# Fitting a minibinder to an ABC-type quaternary amine transporter

A phenylalanine on a target loop lay at the heart of this site, met by side chains from two of the binder's helices. The target was an ABC-type quaternary amine transporter from Micrococcales, possibly just one domain of it, and the binder had 77 residues. Nothing was measured: all structures and effects on binding were predicted by a model.

Target sequence: MSELSIRQAVVNYAERTALAGLTLNVSAGETVAVLGPSGCGKSTLLRAVAGLEPLTQGEIVLDGRDLAGVPTYRRQVGLMFSDHALFPHLNVAENVGFGLRMGKWSKPEIADRVTEMLSLVGLVDRADSVVTELSGGQAQRVALARTLAPQPAVVLLDEPMSSLDRALRRDLTETLAQSLDQAGATAVLVTHDRDEALRLGDRVAVMRDGSLVQVDTGAHLLAHPANEWVADFLSDSPNEKKS

Starting binder sequence: SREHYNRVKFIANEISEAFSLLEELQAKGKDEKLRQKVLKLGEKTMPKVEDALRKSKIKSNFYIIREYVEYILDAAQ

In silico complex, binder last:
């Protein structure tokens, strides 16, 4: 398992700062959930780690290796986008295994890995299905399987539940938690949903205006918010589990 | 939209073809004509992907495709 260190990361667009000197260390096998309001820089953080967004300043280090100048396909980072991003000309199995074609996997190894990943997300009986006919929840499970298939050193999850209804979010949240645990994955998940962050994160990092305000276990965060803004934010966050 | 969906399908299908050619090249060891065919297809596809990234509201498929094209071009070298 791999350790991820984000060190004073700055990302500037024209006259807008998306990341304002953000520091976050993620231990090997740890899931950190980044929670914050819309527009605070959560997706920019993931894109910077994945190599889709260059840093203006700072570093991103994976197991002691500075990722500066490392192309996306060599970073060993898997990014799951909030939409499905599935390829419609490929069936489920082909979607899950497509990224393994970038590696040194033999065809039998790809087939075995695809079966393992589909079993992990509960879709082994859908391997030959057309992806455009899947439910949103099934499509998300295929996207998760595809993200995990190459055995990335770090898994990045960008609002993985964002387009799903409440009941389906609970199902996928449980599948995601079990999948990350079984994979022993080092993960960063971004979300605007407090309950997802508390359920999925070993720690929760509260983000505001491109910076982290507080990083703690969920229990400590709720009991000891660092300031009034954090306390108010956690109280005012949308609660999708309303009875 | 159907136009966005068709663009994704068209470009992704080109990448599937490029991977198949690359895999054939790797299986044969050395084949300069095949290597050039892989490179030409990747070089033809990259501008389409970059144009889609500039113009599309939904960029996720094209980020993934660009990663694949970058790999293919590097691997064929």
């Amino acid at each position: 398992m791999s350790e991820l260190s984000i060190r004073q990361a700055v990302v500037n667009y024209a006259e807008r700062t998306a990341l304002a000197g953000l520091t976050l260390n993620v231990s090997a096998g740890e899931t950190v959930a980044v929670l914050g309001p819309s527009g605070c820089g959560k997706s920019t953080l993931l894109r910077a780690v994945a190599g889709l967004e260059p840093l203006t300043q700072g570093e991103i280090v994976l197991d002691g290796r500075d990722l500066a100048g490392v192309p996306t396909y060599r970073r060993q980072v898997g990014l799951m986008f909030s939409d499905h991003a599935l390829f419609p000309h490929l069936n489920v199995a082909e979607n899950v295994g497509f990224g393994l074609r970038m590696g040194k996997w033999s065809k039998p190894e790809i087939a075995d890995r695809v079966t393992e990943m589909l079993s992990l997300v509960g879709l082994v009986d859908r391997a030959d299905s057309v992806v455009t006919e899947l439910s949103g929840g099934q499509a998300q499970r295929v996207a998760l399987a595809r993200t995990l298939a190459p055995q990335p050193a770090v898994v990045l999850l960008d609002e993985p539940m964002s387009s799903l209804d409440r009941a389906l979010r609970r199902d996928l949240t449980e599948t995601l938690a079990q999948s990350l645990d079984q994979a022993g994955a080092t993960a960063v998940l971004v979300t605007h949903d407090r309950d997802e962050a508390l359920r999925l994160g070993d720690r929760v990092a509260v983000m505001r205006d491109g910076s982290l305000v507080q990083v703690d276990t969920g229990a400590h965060l709720l009991a000891h918010p660092a300031n009034e803004w954090v306390a108010d934010f956690l109280s005012d966050s949308p609660n999708e589990k309303k009875s | 939209s159907r136009e966005h969906y068709n663009r994704v399908k068209f470009i992704a299908n080109e990448i599937s073809e490029a991977f198949s050619l690359l895999e054939e090249l790797q299986a044969k060891g050395k084949d300069e004509k095949l290597r050039q065919k892989v490179l030409k297809l990747g070089e033809k596809t990259m501008p389409k992907v970059e144009d889609a990234l500039r113009k599309s509201k939904i960029k996720s498929n094209f980020y993934i495709i660009r990663e694949y094209v970058e790999y293919i071009l590097d691997a064929a070298q």

That phenylalanine was the target's F87. Binder helix 1 ran past it, from target P88 and H89 to F98, R101 and M102, while helix 3 stretched from target F81 to Y73 and R74. Each variant was made by editing the current lead, initially the starting binder, and was compared with it.

## 1. A12L and N13D

Together, A12L and N13D were predicted to be affinity-neutral. In helix 1, alanine 12 had touched target F87, and leucine also reached H89 and F98. Aspartate 13 gave up the asparagine's faint contact with target H89, and binder S20 lost its hydrogen bond to target R101. Gains and losses may have cancelled, and the lead was unchanged.

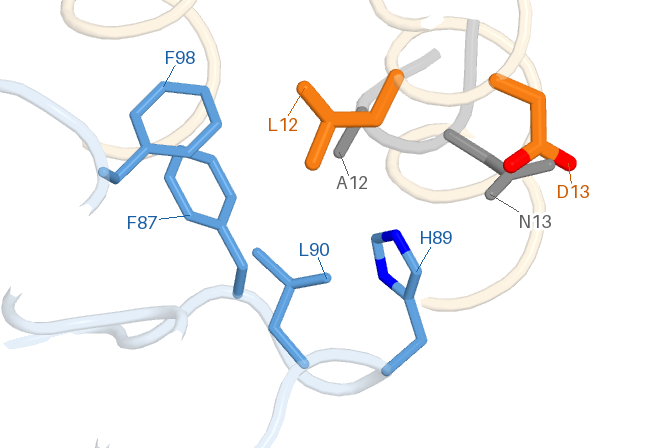
A12L and N13D near target F87, H89, L90 and F98, with old side chains gray, new ones orange and target residues blue. The close-ups each come from a single predicted structure, whose polar contacts are dashed; the description keeps to bonds found in a majority of the models.

## 2. K9Y and E67N

With K9Y and E67N, computed affinity trailed that of the current lead. Position 9 in helix 1 rested against target H89 as either residue. In helix 3, glutamate 67 had spanned target T72, Y73 and M102; the shorter asparagine hydrogen-bonded to the Y73 backbone but no longer reached M102. Lost reach or charge may have mattered, though neither edit was tested alone. Both were dropped.

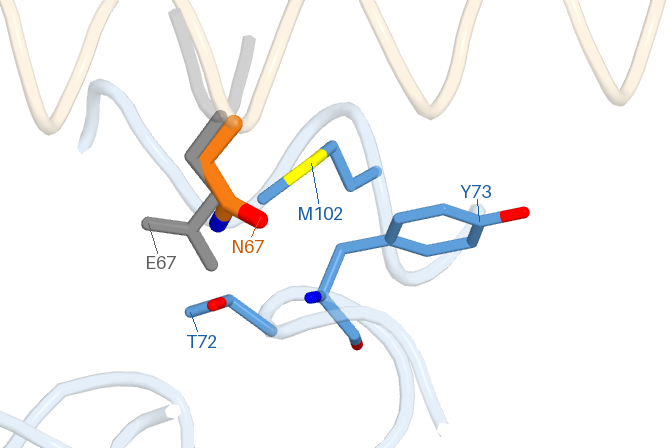
E67N beside target T72, Y73 and M102.

## 3. F19Y and Y63W

F19Y and Y63W made the modelled interaction weaker. Phenylalanine 19 in helix 1 had lain against target F98, R101 and M102. Tyrosine hydrogen-bonded to the R101 backbone but left F98, and binder S20 and E23 lost their polar links to R101. In helix 3, tryptophan 63 kept target L52 and F81 while trading R47 for A50, T72 and L79. The larger rings may have displaced the helices, and neither was kept.

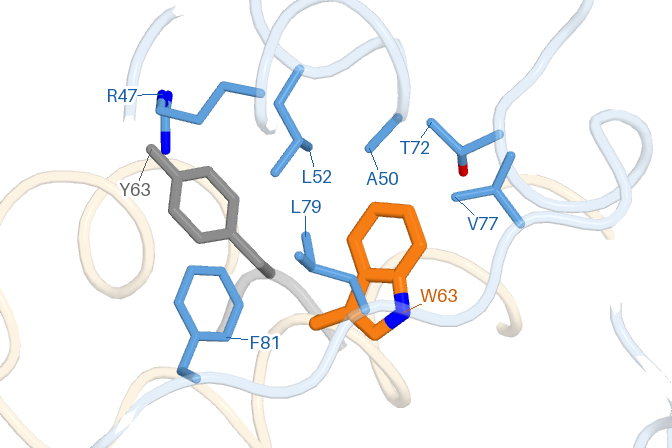
Y63W among target R47, A50, L52, T72, V77, L79 and F81.

## 4. Q26R and I64M

Introduced into the current lead, Q26R and I64M boosted predicted binding. Glutamine 26 in helix 1 had made no lasting contact, and arginine only grazed target R101 and G103. In helix 3, methionine 64 preserved the isoleucine's contacts with target F81 and F87 and extended to R146. A flexible, unbranched chain plausibly fitted better between those rings, although the credit could not be divided. This variant became the current lead.

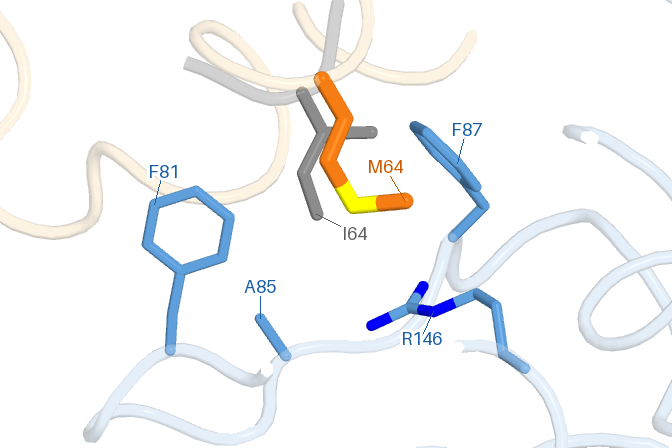
I64M among target F81, A85, F87 and R146.

## 5. I58M and R66Y

The variant carrying I58M and R66Y was predicted to perform far worse than the current lead. Loop residue 58 moved from target D83 to A85. In helix 3, arginine 66 had only brushed target L52, whereas tyrosine settled against L52 and T72. Meanwhile, binder I15 and F19 both lost target F98, and S20 lost its bond to R101. New contacts around helix 3 may have come at the expense of helix 1. The pair was discarded.

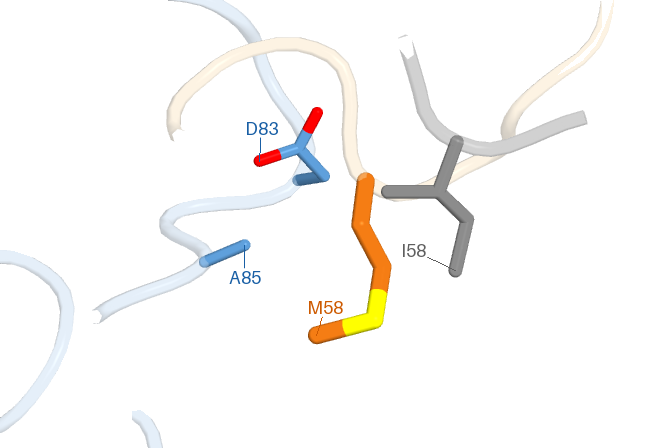
I58M near target D83 and A85.

## 6. N61Q and I65M

In a word, the prediction for N61Q and I65M was better. Both lay in helix 3. Glutamine 61 retained the asparagine's hydrogen bond to the target L86 backbone and its contact with F87, and added A85. Methionine 65 met target F87, as isoleucine had. Elsewhere, binder M64 reached target A85, while N13 and S16 hydrogen-bonded to target H89 and R101, respectively. The longer side chains perhaps let both helices settle more closely. This variant became the current lead, carrying the edits of variant 4 as well.

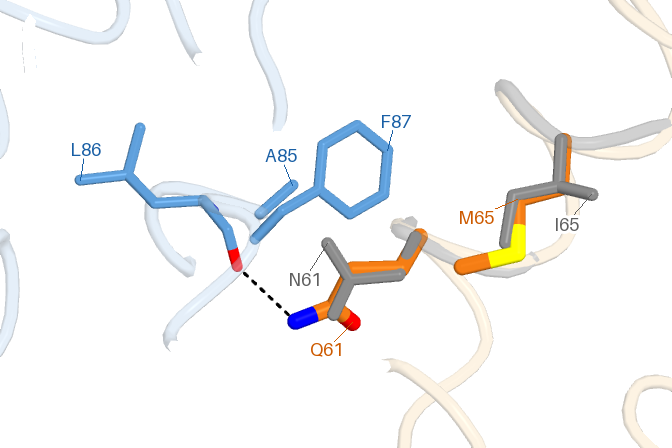
N61Q and I65M against target A85, L86 and F87.

## 7. F19M and E67D

F19M and E67D were jointly predicted to be affinity-reducing. Methionine 19 kept the phenylalanine's target partners but lacked its flat aromatic face. Aspartate 67 hydrogen-bonded to target T72 yet fell short of M102, and binder D74 lost its hydrogen bond to target Y73. As in variant 2, a shorter residue 67 accompanied a decline, this time with the charge preserved. That suggested length mattered, although F19M could also have been responsible. The lead stood.

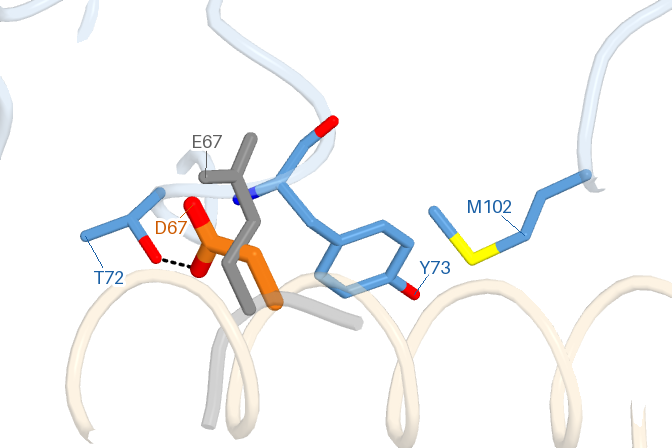
E67D beside target T72, Y73 and M102.

## 8. S20Q and R26D

The expected affinity with S20Q and R26D roughly equalled that of the current lead. In helix 1, glutamine 20 lost the serine's hydrogen bond to target R101. Arginine 26, which in this lead bonded to the target G103 backbone and leaned on K104, gave way to an aspartate with no stable partner. These polar contacts thus seemed dispensable, hinting that I64M had driven the gain in variant 4. The edits were not adopted.

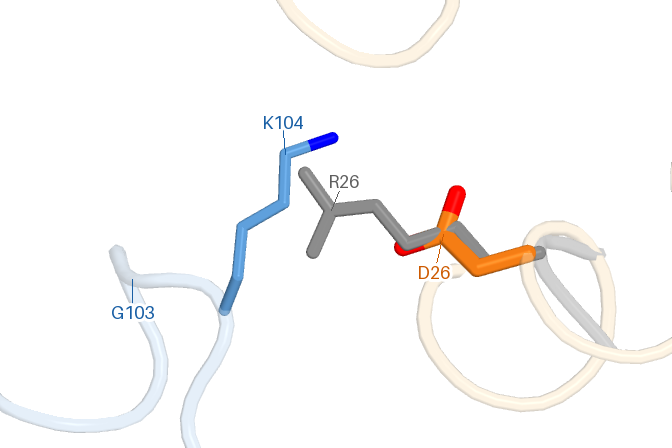
R26D near target G103 and K104.

## 9. Y5V and F19I

Relative to the current lead, Y5V and F19I weakened the predicted interaction. Early in helix 1, tyrosine 5 had covered target P88 and H89, but valine scarcely reached P88. Isoleucine 19 still met target F98, R101 and M102, while binder N13 lost its bond to H89 and S16 slipped off F98. Both new residues branch at the beta carbon, which may have suited this helix less well than the aromatic rings did. Neither was retained.

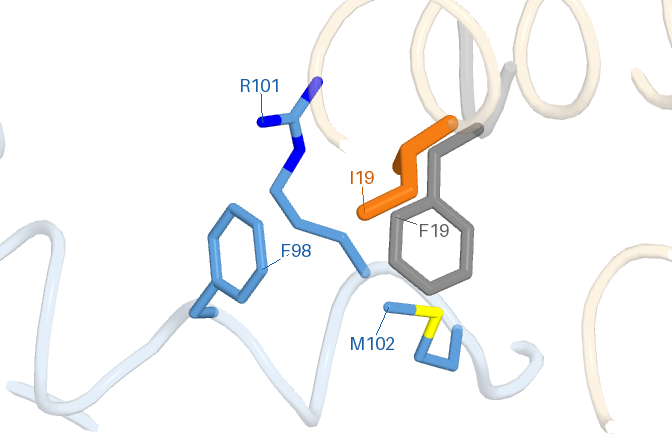
F19I against target F98, R101 and M102.

## 10. I15L and Y71F

Swapping in I15L and Y71F left modelled binding essentially unaltered. In helix 1, leucine 15 made only glancing contact with target F98, where isoleucine had rested. In helix 3, phenylalanine 71 stayed against target Y73 and M102 but lacked the hydroxyl that had bonded to the M102 backbone. The ring apparently sufficed. The lead remained in place.

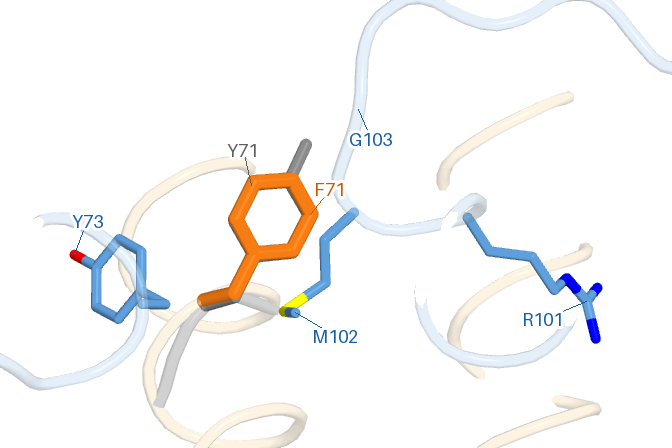
Y71F among target Y73, R101, M102 and G103.

## 11. I15P and E70P

The I15P and E70P variant was predicted to fare far worse than the current lead. Isoleucine 15 had contacted target F98, and glutamate 70 target Y73. The variant could not be placed reliably on the target, so its contacts were unknown. Proline lacks the backbone amide hydrogen that a helix needs, and one in each binding helix probably disrupted the structure. Both were rejected.

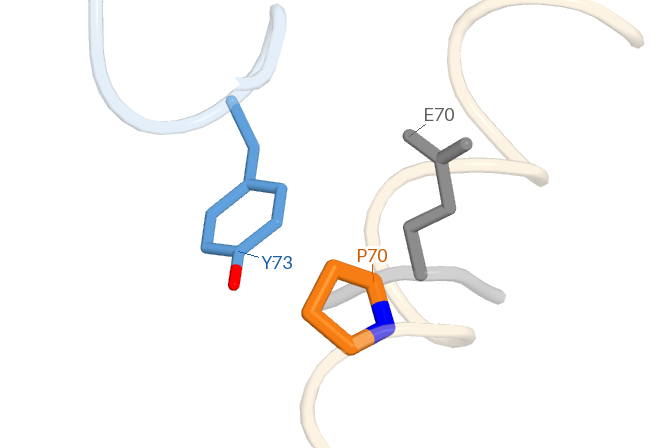
E70P near target Y73, with the variant laid onto the earlier design's pose.

## 12. R26K and Y71F

The computed verdict on R26K and Y71F was neutral. Lysine 26 kept the positive charge but lost the arginine's bond to target G103 and its contact with K104. Phenylalanine 71 again lay against target Y73 and M102 without the hydrogen bond. Both polar links again looked optional, and the lead did not change.

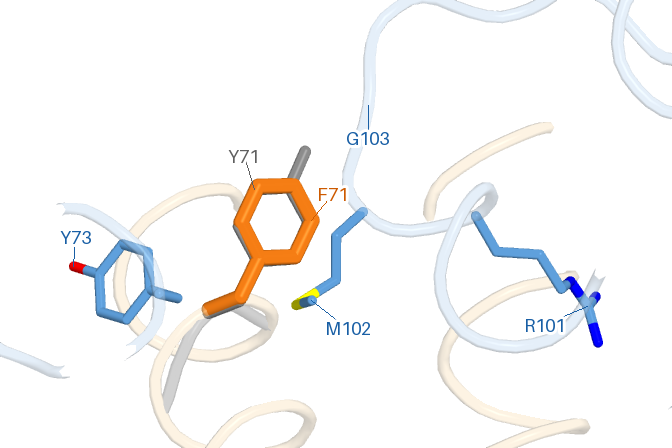
Y71F beside target Y73, R101, M102 and G103.

## 13. Y5E and Y71F

Y5E and Y71F were predicted to be affinity-neutral as a pair. Glutamate 5 held on to target P88 but not H89, while phenylalanine 71 behaved as before. Binder S16 also lost its contact with target F98 and its side-chain bond to R101. Position 5 seemed not to need a ring, which shifted suspicion in variant 9 toward F19I, though valine might still have been unfavorable. The lead was kept.

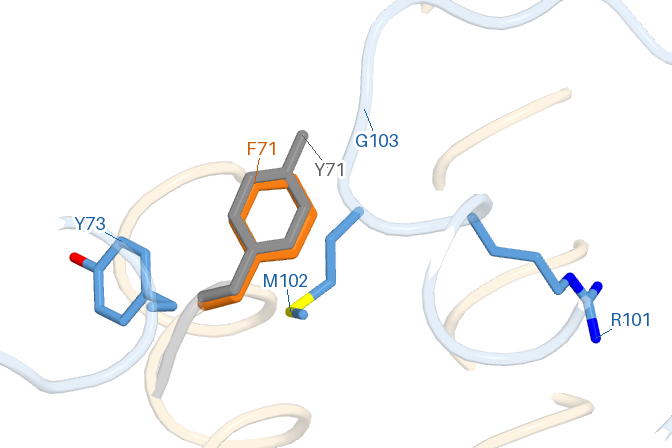
Y71F with target Y73, R101, M102 and G103.

## 14. E23Q and E70D

With E23Q and E70D, predicted affinity about matched that of the current lead. In helix 1, glutamine 23 gave up the salt bridge to target R101 and touched K107 instead. Aspartate 70 remained against target Y73. The salt bridge may have been worth little because water competes for exposed charges. Neither edit was carried forward.

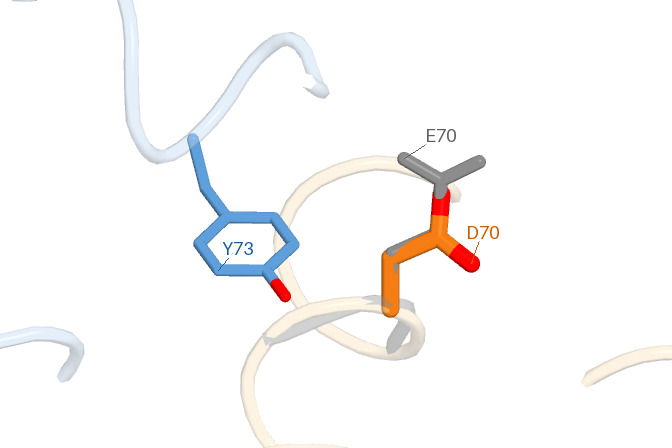
E70D beside target Y73.

## 15. I15L and S16D

I15L and S16D made the computed interaction weaker. Leucine 15 again only skimmed target F98. Serine 16 had touched F98 and hydrogen-bonded to target R101; aspartate replaced these contacts with a salt bridge to R101. Binder M64 also lost target F81 and A85. Because I15L had been tolerated in variant 10, S16D was the likelier cause, perhaps because a charge was costly to bury near F98. The pair was dropped.

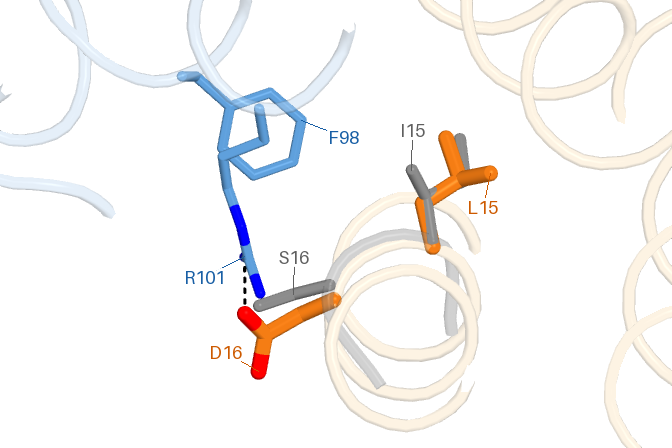
S16D and I15L near target F98 and R101.

## What the target favored

The best design overall was variant 6, combining Q26R, N61Q, I64M and I65M. It was predicted to bind better than the starting design, with a confidently modelled interface.

Final binder sequence: SREHYNRVKFIANEISEAFSLLEELRAKGKDEKLRQKVLKLGEKTMPKVEDALRKSKIKSQFYMMREYVEYILDAAQ

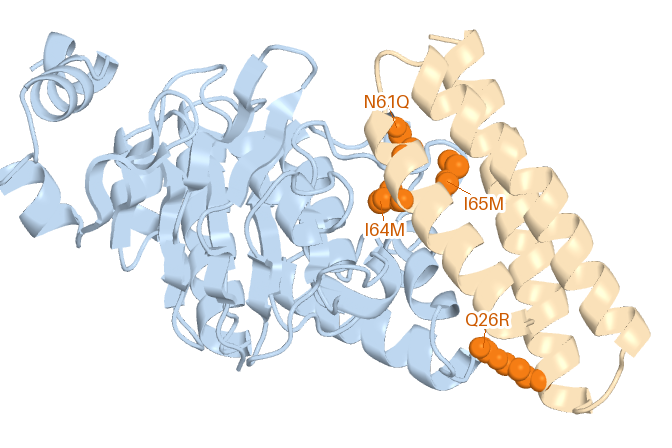
The final complex, with the target pale blue, the binder pale orange and side chains that differ from the start as orange spheres.

The predictions favored close nonpolar contact with target F81, F87, F98 and M102. Binder methionines at 64 and 65 met F87, supported by glutamine 61, which bonded to the target loop's backbone. Binder Y63 and Y68 also covered this surface, although Y68 was never varied. Every variant that replaced binder F19 or shortened E67 fared worse, always alongside another edit, so phenylalanine and glutamate were the safer choices. Binder position 16 appeared to prefer a small neutral residue, and either tyrosine or phenylalanine served at 71.

Polar contacts from binder positions 20, 23 and 26 appeared negotiable. The predictions argued against prolines in the binding helices, an aspartate at 16, and edits that gained new contacts while pulling binder residue 19 away from target F98.